# Fitting a helical binder to ribosomal protein bL21

How does a binder cover greasy side chains while accommodating the charges beside them? This site on bL21, a protein of the bacterial large ribosomal subunit, mixes both across its strands and loops.

Target: MYAIIEVGGKQLLVKEQEVIFTEKIEGNAGEKVEFDKVLLFGDKVGRPYLEKVKVIGEIQKQSKHKKIIVYRHNAKSTHKRKLGHRQPYTRVKILEIKG

Starting 94-residue minibinder: DDEEEIEEFIFEIMTSFANINLKFFKSDDKEDLKKLIKELYKVGEKNEKRIKEFLKKHKDDDDGDEIKEVLKIFNKMFKQMLELYEEKIKDADD

Predicted structure:
Amino acid sequence: MYAIIEVGGKQLLVKEQEVIFTEKIEGNAGEKVEFDKVLLFGDKVGRPYLEKVKVIGEIQKQSKHKKIIVYRHNAKSTHKRKLGHRQPYTRVKILEIKG
Amino acid sequence: DDEEEIEEFIFEIMTSFANINLKFFKSDDKEDLKKLIKELYKVGEKNEKRIKEFLKKHKDDDDGDEIKEVLKIFNKMFKQMLELYEEKIKDADD
């Protein structure tokens, strides 16, 4: 079951046991993080946030990338995804979505 | 690759609804609220079309069943959003 969360003013698709890439979150690998700004969870709609839904993640890696802009002449399918993250970023595994 | 394609598709559909929902519940302007209900209908129709086309593309594989579940979830979410929006506008008319 998928959810949309808001992190750093951006929307991310999350699902249990999947990995997301967020703007930097303080902490070391193995530490838990809670995302409390949940916009949608399955068929549940927030007003604008679902306060009873909690998304629990685990920090896997703190990393830095050069800004990467992937331009496609067919910019239809990837145009709306984040293309190239500014450094730094955090890799987070979604452990559980409670709601 | 197919899993990434499906997740990208789901992300696009869900974020289109999430964006309208954010604007709607952050606004107290009656004219904005009316405009956002019209946009909800427009986005809902567009998304239903996109889901059905994606189903045709994947009708004979395991992904087809997942996409059918996506359609059910989005129909329920669309109905819920419409009910919430009509309630808020009704309260704003008082």

All structures and outcomes here are computed, not measured in an assay. Each step makes swaps in the baseline, the best binder so far, and they carry forward only where stated.

## The strand face and neighboring loop

Step 1 makes F25Y, I73A and M77I. Binder Phe25 touches target Arg47 and Pro48, Ile73 touches target Gly42 and Asp43, and Met77 touches target Leu40 and Val45. Does this weaken or strengthen the modelled association?

Prediction: It does neither. Binder Tyr25 keeps the ring's contacts, while Ile77 meets target Leu40 and Asp43. A new salt bridge from binder Lys76 to Asp43 may offset lost packing.

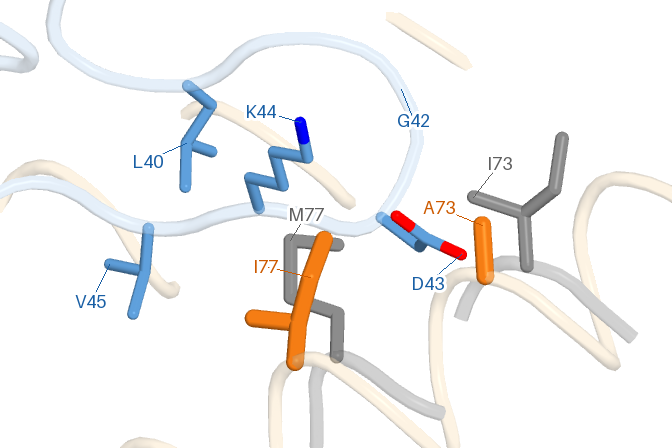
M77I and I73A, with old side chains gray, new ones orange, and target Leu40, Gly42, Asp43 and Val45 blue. Here and below, any dashes link polar atoms that lie close in one sampled model; some don't hold up in repeat predictions, and the text doesn't count them.

Step 2 makes S16A, I20V and L22K. Of these binder residues, only Leu22 has steady partners: target Leu39, Pro48 and Tyr49. What happens to predicted binding?

Prediction: It is impaired. Binder Lys22 pairs with target Glu6 but leaves Leu39 and Tyr49, a trade that apparently brings no net benefit.

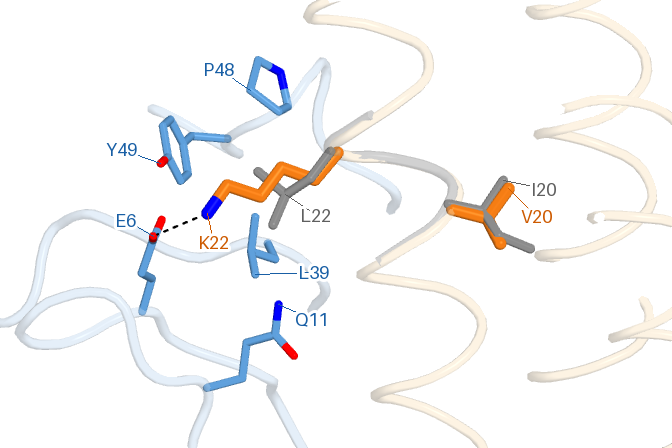
L22K and I20V with target Glu6, Leu39, Pro48 and Tyr49.

Step 3 makes F11Y, M14I and E66F. Binder Phe11 covers target Ile4, Gln11, Leu12 and Leu13; Met14 covers target Tyr2, Ile4 and Leu40; Glu66 grazes Tyr2. Is an improvement predicted?

Prediction: No, a large step backward. The binder shifts, and its Tyr11 only brushes target Lys10 and Gln11. The added hydroxyl may suit the greasy patch poorly.

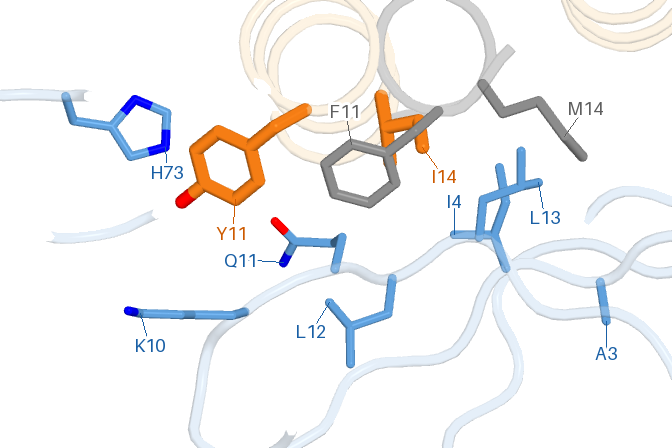
M14I and F11Y with target Ile4, Lys10, Gln11 and Leu13.

Step 4 makes E7V, L22I and K26Y. Binder Glu7 hydrogen-bonds to target Tyr2 near Glu18, Leu22 covers target Leu39, Pro48 and Tyr49, and Lys26 grazes Tyr49. True or false: predicted affinity rises?

Prediction: False; it falls sharply. The binder cannot be placed reliably, so contacts offer no explanation.

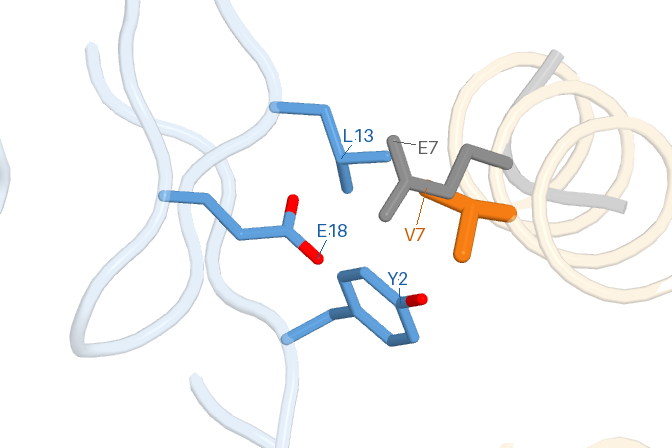
E7V overlaid on the baseline pose, with target Tyr2, Leu13 and Glu18.

Step 5 makes E8H, F17W and M81L. Binder Glu8 and Phe17 lack steady partners, while Met81 rests on target Val45. Is the variant expected to bind more tightly?

Prediction: No, far less tightly. No dependable arrangement emerges, and the responsible swap is unknown.

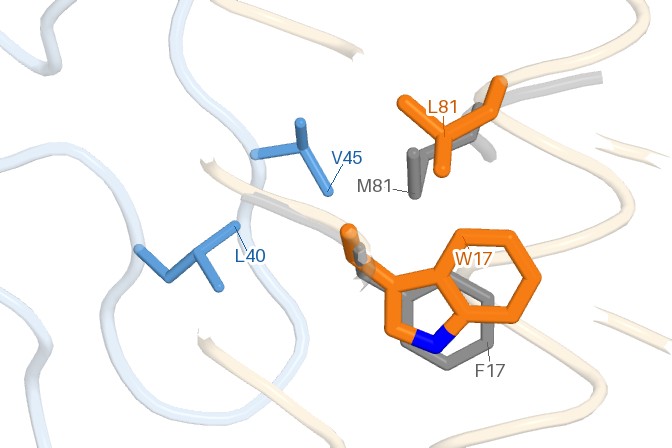
M81L and F17W with target Leu40 and Val45.

Step 6 makes E8S, F11Y and L84Y. Binder Glu8 has no steady partner, Phe11 covers the target's Ile4 and Leu13 patch, and Leu84 grazes target Arg47. Is the variant predicted to bind less well?

Prediction: Yes, less well. Binder Tyr84 lies against target Arg47. Binder Tyr11 hydrogen-bonds to the target's Gln11 backbone but loses Ile4 and Leu12, suggesting that the bond cannot replace broad nonpolar contact.

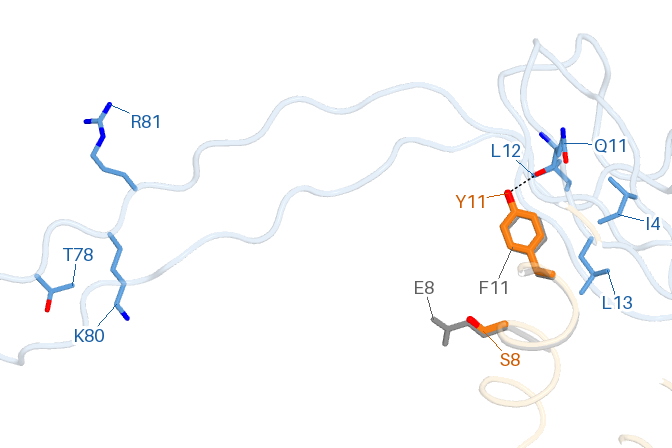
F11Y and E8S with target Ile4, Gln11, Leu12 and Leu13.

## The loop backbone and polar edges

Step 7 makes F11Q, F17H and Q80L. Binder Phe11 covers that same patch, Phe17 lacks steady contact, and Gln80 hydrogen-bonds to the backbone of target Asp43 and Val45. Does the modelled association weaken or strengthen?

Prediction: It weakens greatly. Losing the binder's Phe11 ring is a plausible cause, but there is no trustworthy placement to inspect.

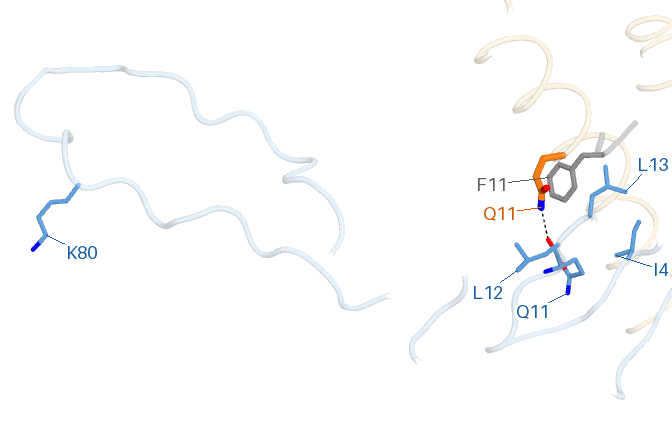
F11Q with target Ile4, Gln11, Leu12 and Leu13.

Step 8 makes M14L, Q80T and L84R. Binder Met14 touches target Tyr2, Ile4 and Leu40, Gln80 bonds to the target's loop backbone, and Leu84 grazes target Arg47. How does predicted binding respond?

Prediction: It is essentially unchanged. Binder Leu14 keeps target Ile4 and Leu40. Binder Thr80 releases the loop, but Arg84 hydrogen-bonds to the backbone of target Val45 and Gly46, perhaps compensating.

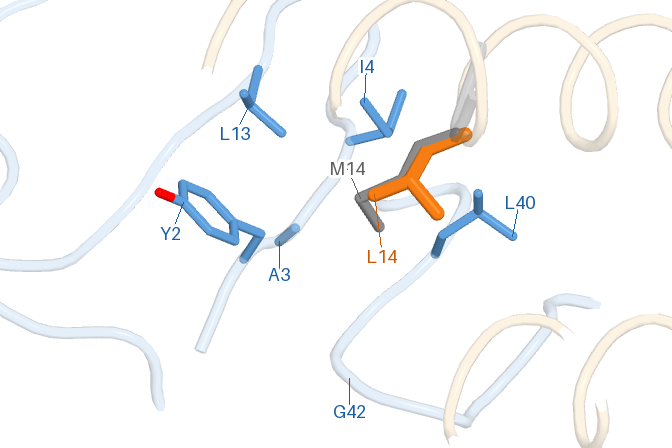
M14L with target Tyr2, Ile4 and Leu40.

Step 9 makes T15H, I73T and L84V. Binder Thr15 touches target Gln11, Ile73 touches target Gly42 and Asp43, and Leu84 skims target Arg47. Is this expected to improve on the baseline?

Prediction: No, it is a major setback. The binder shifts: His15 meets target Lys10, Val84 meets target Tyr2, and Thr73 disengages. Histidine may be too bulky here, though no swap is tested alone.

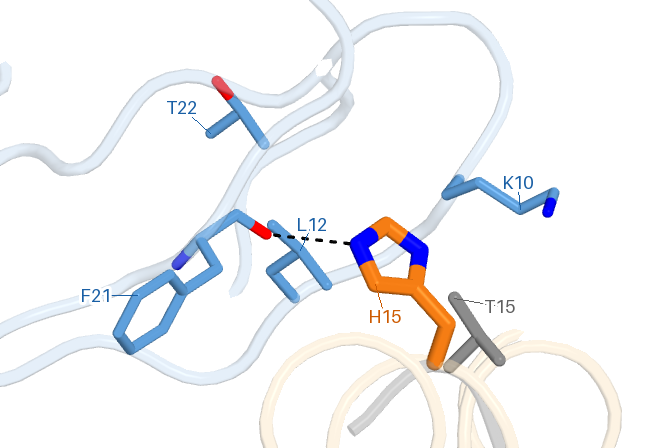
T15H, with the old binder overlaid on the new pose, and target Lys10, Leu12, Phe21 and Thr22.

Step 10 makes E7R, F25Y and Q80T. Binder Glu7 bonds to target Tyr2 near the like-charged Glu18, Phe25 covers target Arg47 and Pro48, and Gln80 bonds to the target's loop backbone. True or false: this boosts predicted affinity?

Prediction: True, it goes up, and this variant becomes the baseline. Binder Arg7 lies on target Leu13 and forms a salt bridge with Glu18. Binder Tyr25 keeps the ring's partners, and Thr80 touches target Val45. Turning repulsion into attraction plausibly helps, but the gain belongs to the swaps jointly.

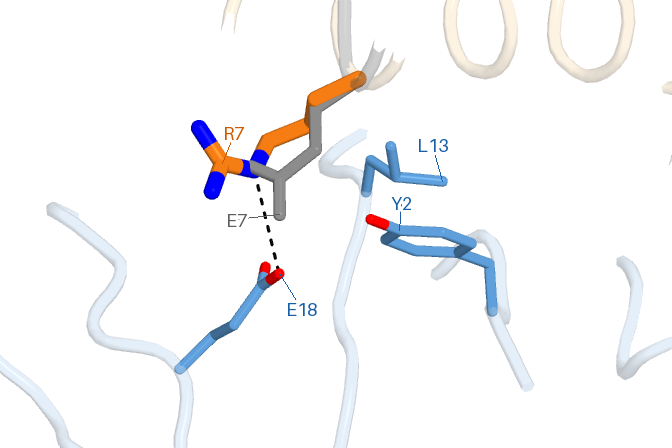
E7R with target Tyr2, Leu13 and Glu18.

Step 11 makes R7Y, F11L and Y25R. Binder Arg7 pairs with target Glu18, Phe11 covers the target's strand patch, and Tyr25 covers target Arg47 and Pro48. Is tighter binding expected?

Prediction: No, much looser. No reliable placement results. Lost charge pairing, reduced packing and repulsion from target Arg47 are all possible causes.

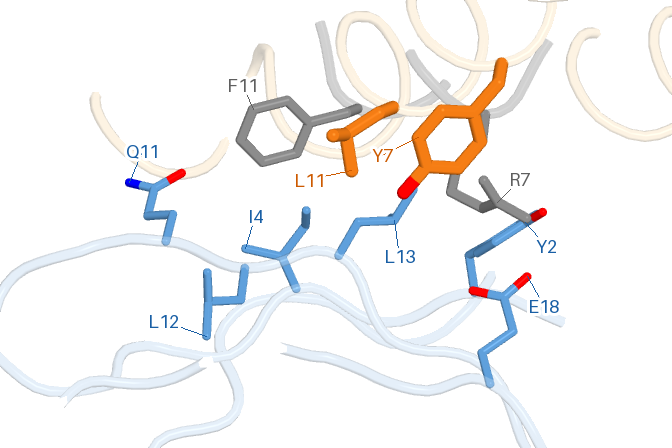
R7Y and F11L overlaid on the baseline pose, with target Ile4, Leu13 and Glu18.

## Around target Gln11, Leu39 and Leu40

Step 12 makes T15S, F17Y and M77I. Binder Thr15 touches target Gln11, while Phe17 grazes target Leu40 and Met77 rests against it. Is the variant predicted to bind less well?

Prediction: No, it binds better and becomes the baseline. Binder Ser15 makes only glancing contact, and Tyr17 nothing steady. Binder Ile77 adds target Asp43, which forms a salt bridge with binder Lys76, and binder Leu22 regains target Tyr49. A closer loop fit may help, although the same Asp43 contacts accompany no gain in step 1.

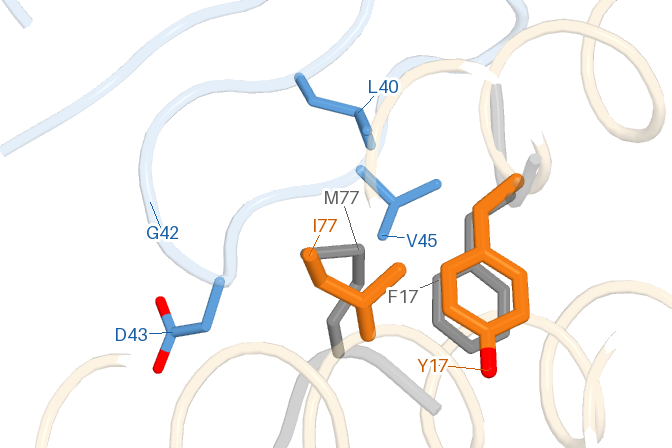
M77I and F17Y with target Leu40, Asp43 and Val45.

Step 13 makes M14L, L22K and E53K. Binder Met14 touches target Tyr2, Ile4 and Leu40; Leu22 touches target Leu39, Pro48 and Tyr49; Glu53 lacks steady contact. Does the computed association weaken or strengthen?

Prediction: Neither. Binder Leu14 loses target Tyr2, while Lys22 pairs with target Glu6 and keeps Leu39. Compared with step 2, this suggests that lysine's acceptability depends on the surrounding sequence.

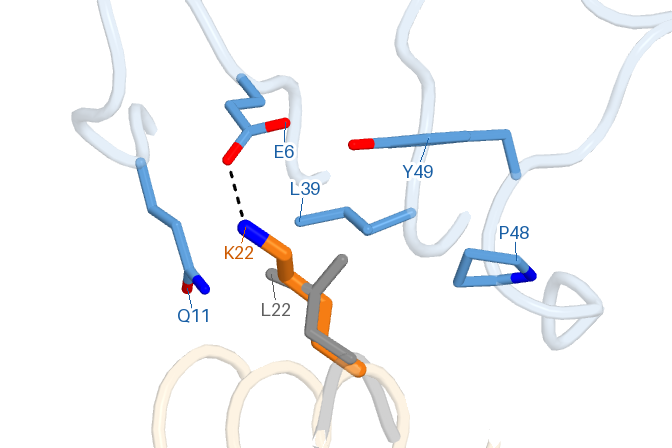
L22K with target Glu6, Leu39, Pro48 and Tyr49.

Step 14 makes Y17L, K49R and D62K, all at binder positions without steady target contact. What does this do to predicted binding?

Prediction: It impairs it. The new residues also lack steady partners. Binder Met14 loses target Tyr2 and Leu22 loses target Tyr49, so the effect may be indirect.

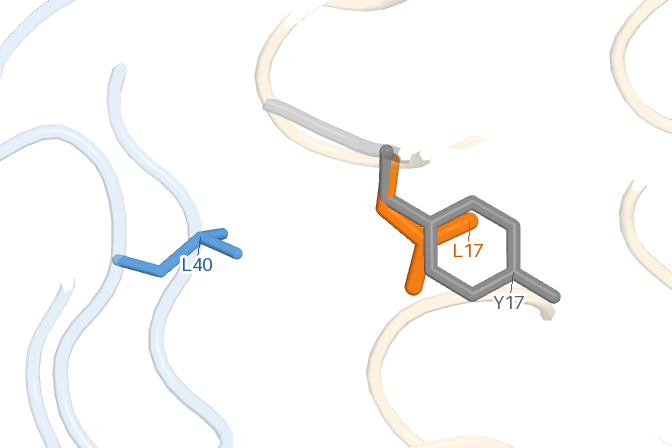
Y17L with target Leu40.

Step 15 makes M14L, N19T and D29S. Binder Met14 covers target Tyr2, Ile4 and Leu40, Asn19 hydrogen-bonds to target Gln11, and Asp29 has no steady partner. Is an improvement predicted?

Prediction: No, the designs are roughly equal. Binder Leu14 retains target Ile4 and Leu40, and Thr19 preserves the hydrogen bond, which probably suffices.

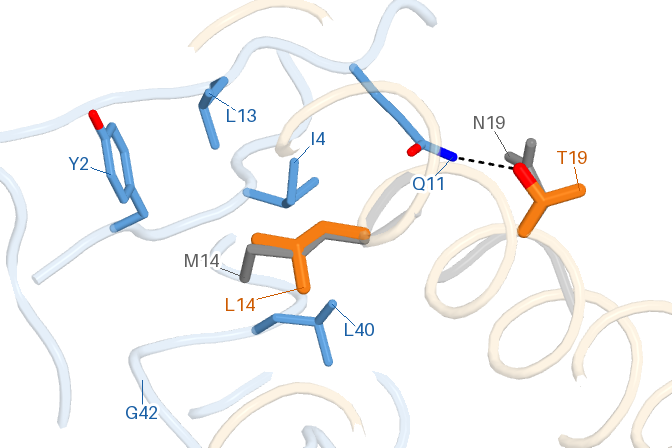
M14L and N19T with target Tyr2, Ile4, Gln11 and Leu40.

Step 16 makes F11K, N19V and L22I. Binder Phe11 covers the target's strand patch, Asn19 bonds to target Gln11, and Leu22 spans target Leu39, Pro48 and Tyr49. True or false: predicted affinity increases?

Prediction: False; it goes down. Binder Lys11 keeps only target Leu13, Ile22 keeps only target Leu39, and Val19's side chain cannot hydrogen-bond. Each loss may contribute.

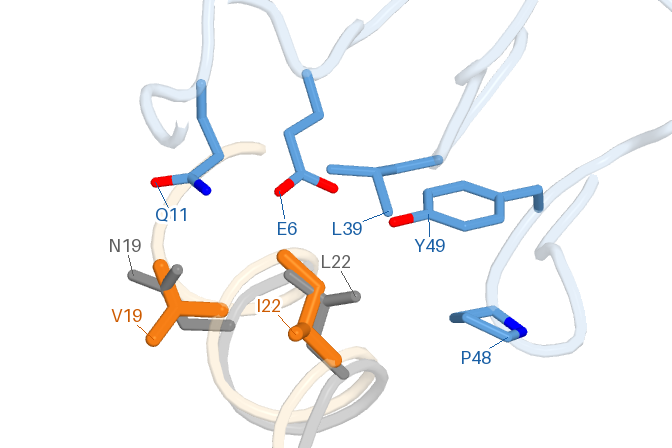
L22I and N19V with target Gln11, Leu39, Pro48 and Tyr49.

## The whole interface

The best design comes from step 12 and carries E7R, T15S, F17Y, F25Y, M77I and Q80T. It is predicted to be far better than the start, with a confidently modelled interface.

Final binder: DDEEEIREFIFEIMSSYANINLKFYKSDDKEDLKKLIKELYKVGEKNEKRIKEFLKKHKDDDDGDEIKEVLKIFNKIFKTMLELYEEKIKDADD

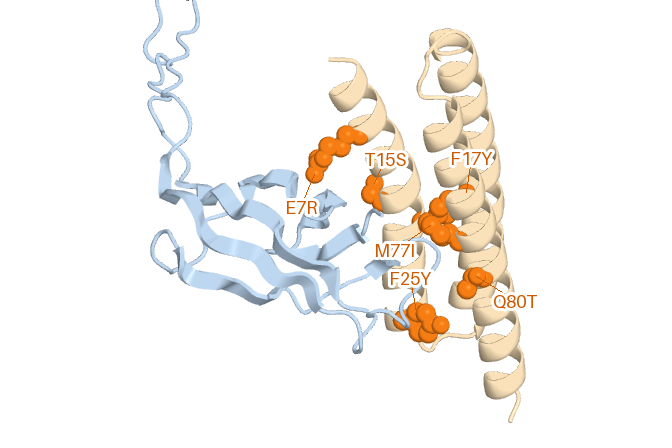
The final complex, with the target pale blue, the binder pale orange and side chains changed from the start as orange spheres.

Because swaps come in groups, the preferences at single positions are inferences. The predictions favor a nonpolar stripe along the binder's first helix: Ile10, Phe11, methionine or leucine at 14, Ala18 and Leu22, followed by an aromatic ring at 25 against target Arg47 and Pro48. On the binder's third helix, Ile73, Ile77, Thr80, Met81 and Leu84 cover the target from Leu40 to Val45.

Around that core, they favor complementary polar groups: binder Arg7 facing target Glu18, Lys76 facing target Asp43, and hydrogen-bonding side chains at 19 and 21 for target Gln11 and the Gly46 backbone. Above all, they argue against replacing binder Phe11, since every variant with tyrosine, glutamine, leucine or lysine there fares worse. They also suggest caution with bulk at binder position 15, and with assuming that residues outside the interface are free to change.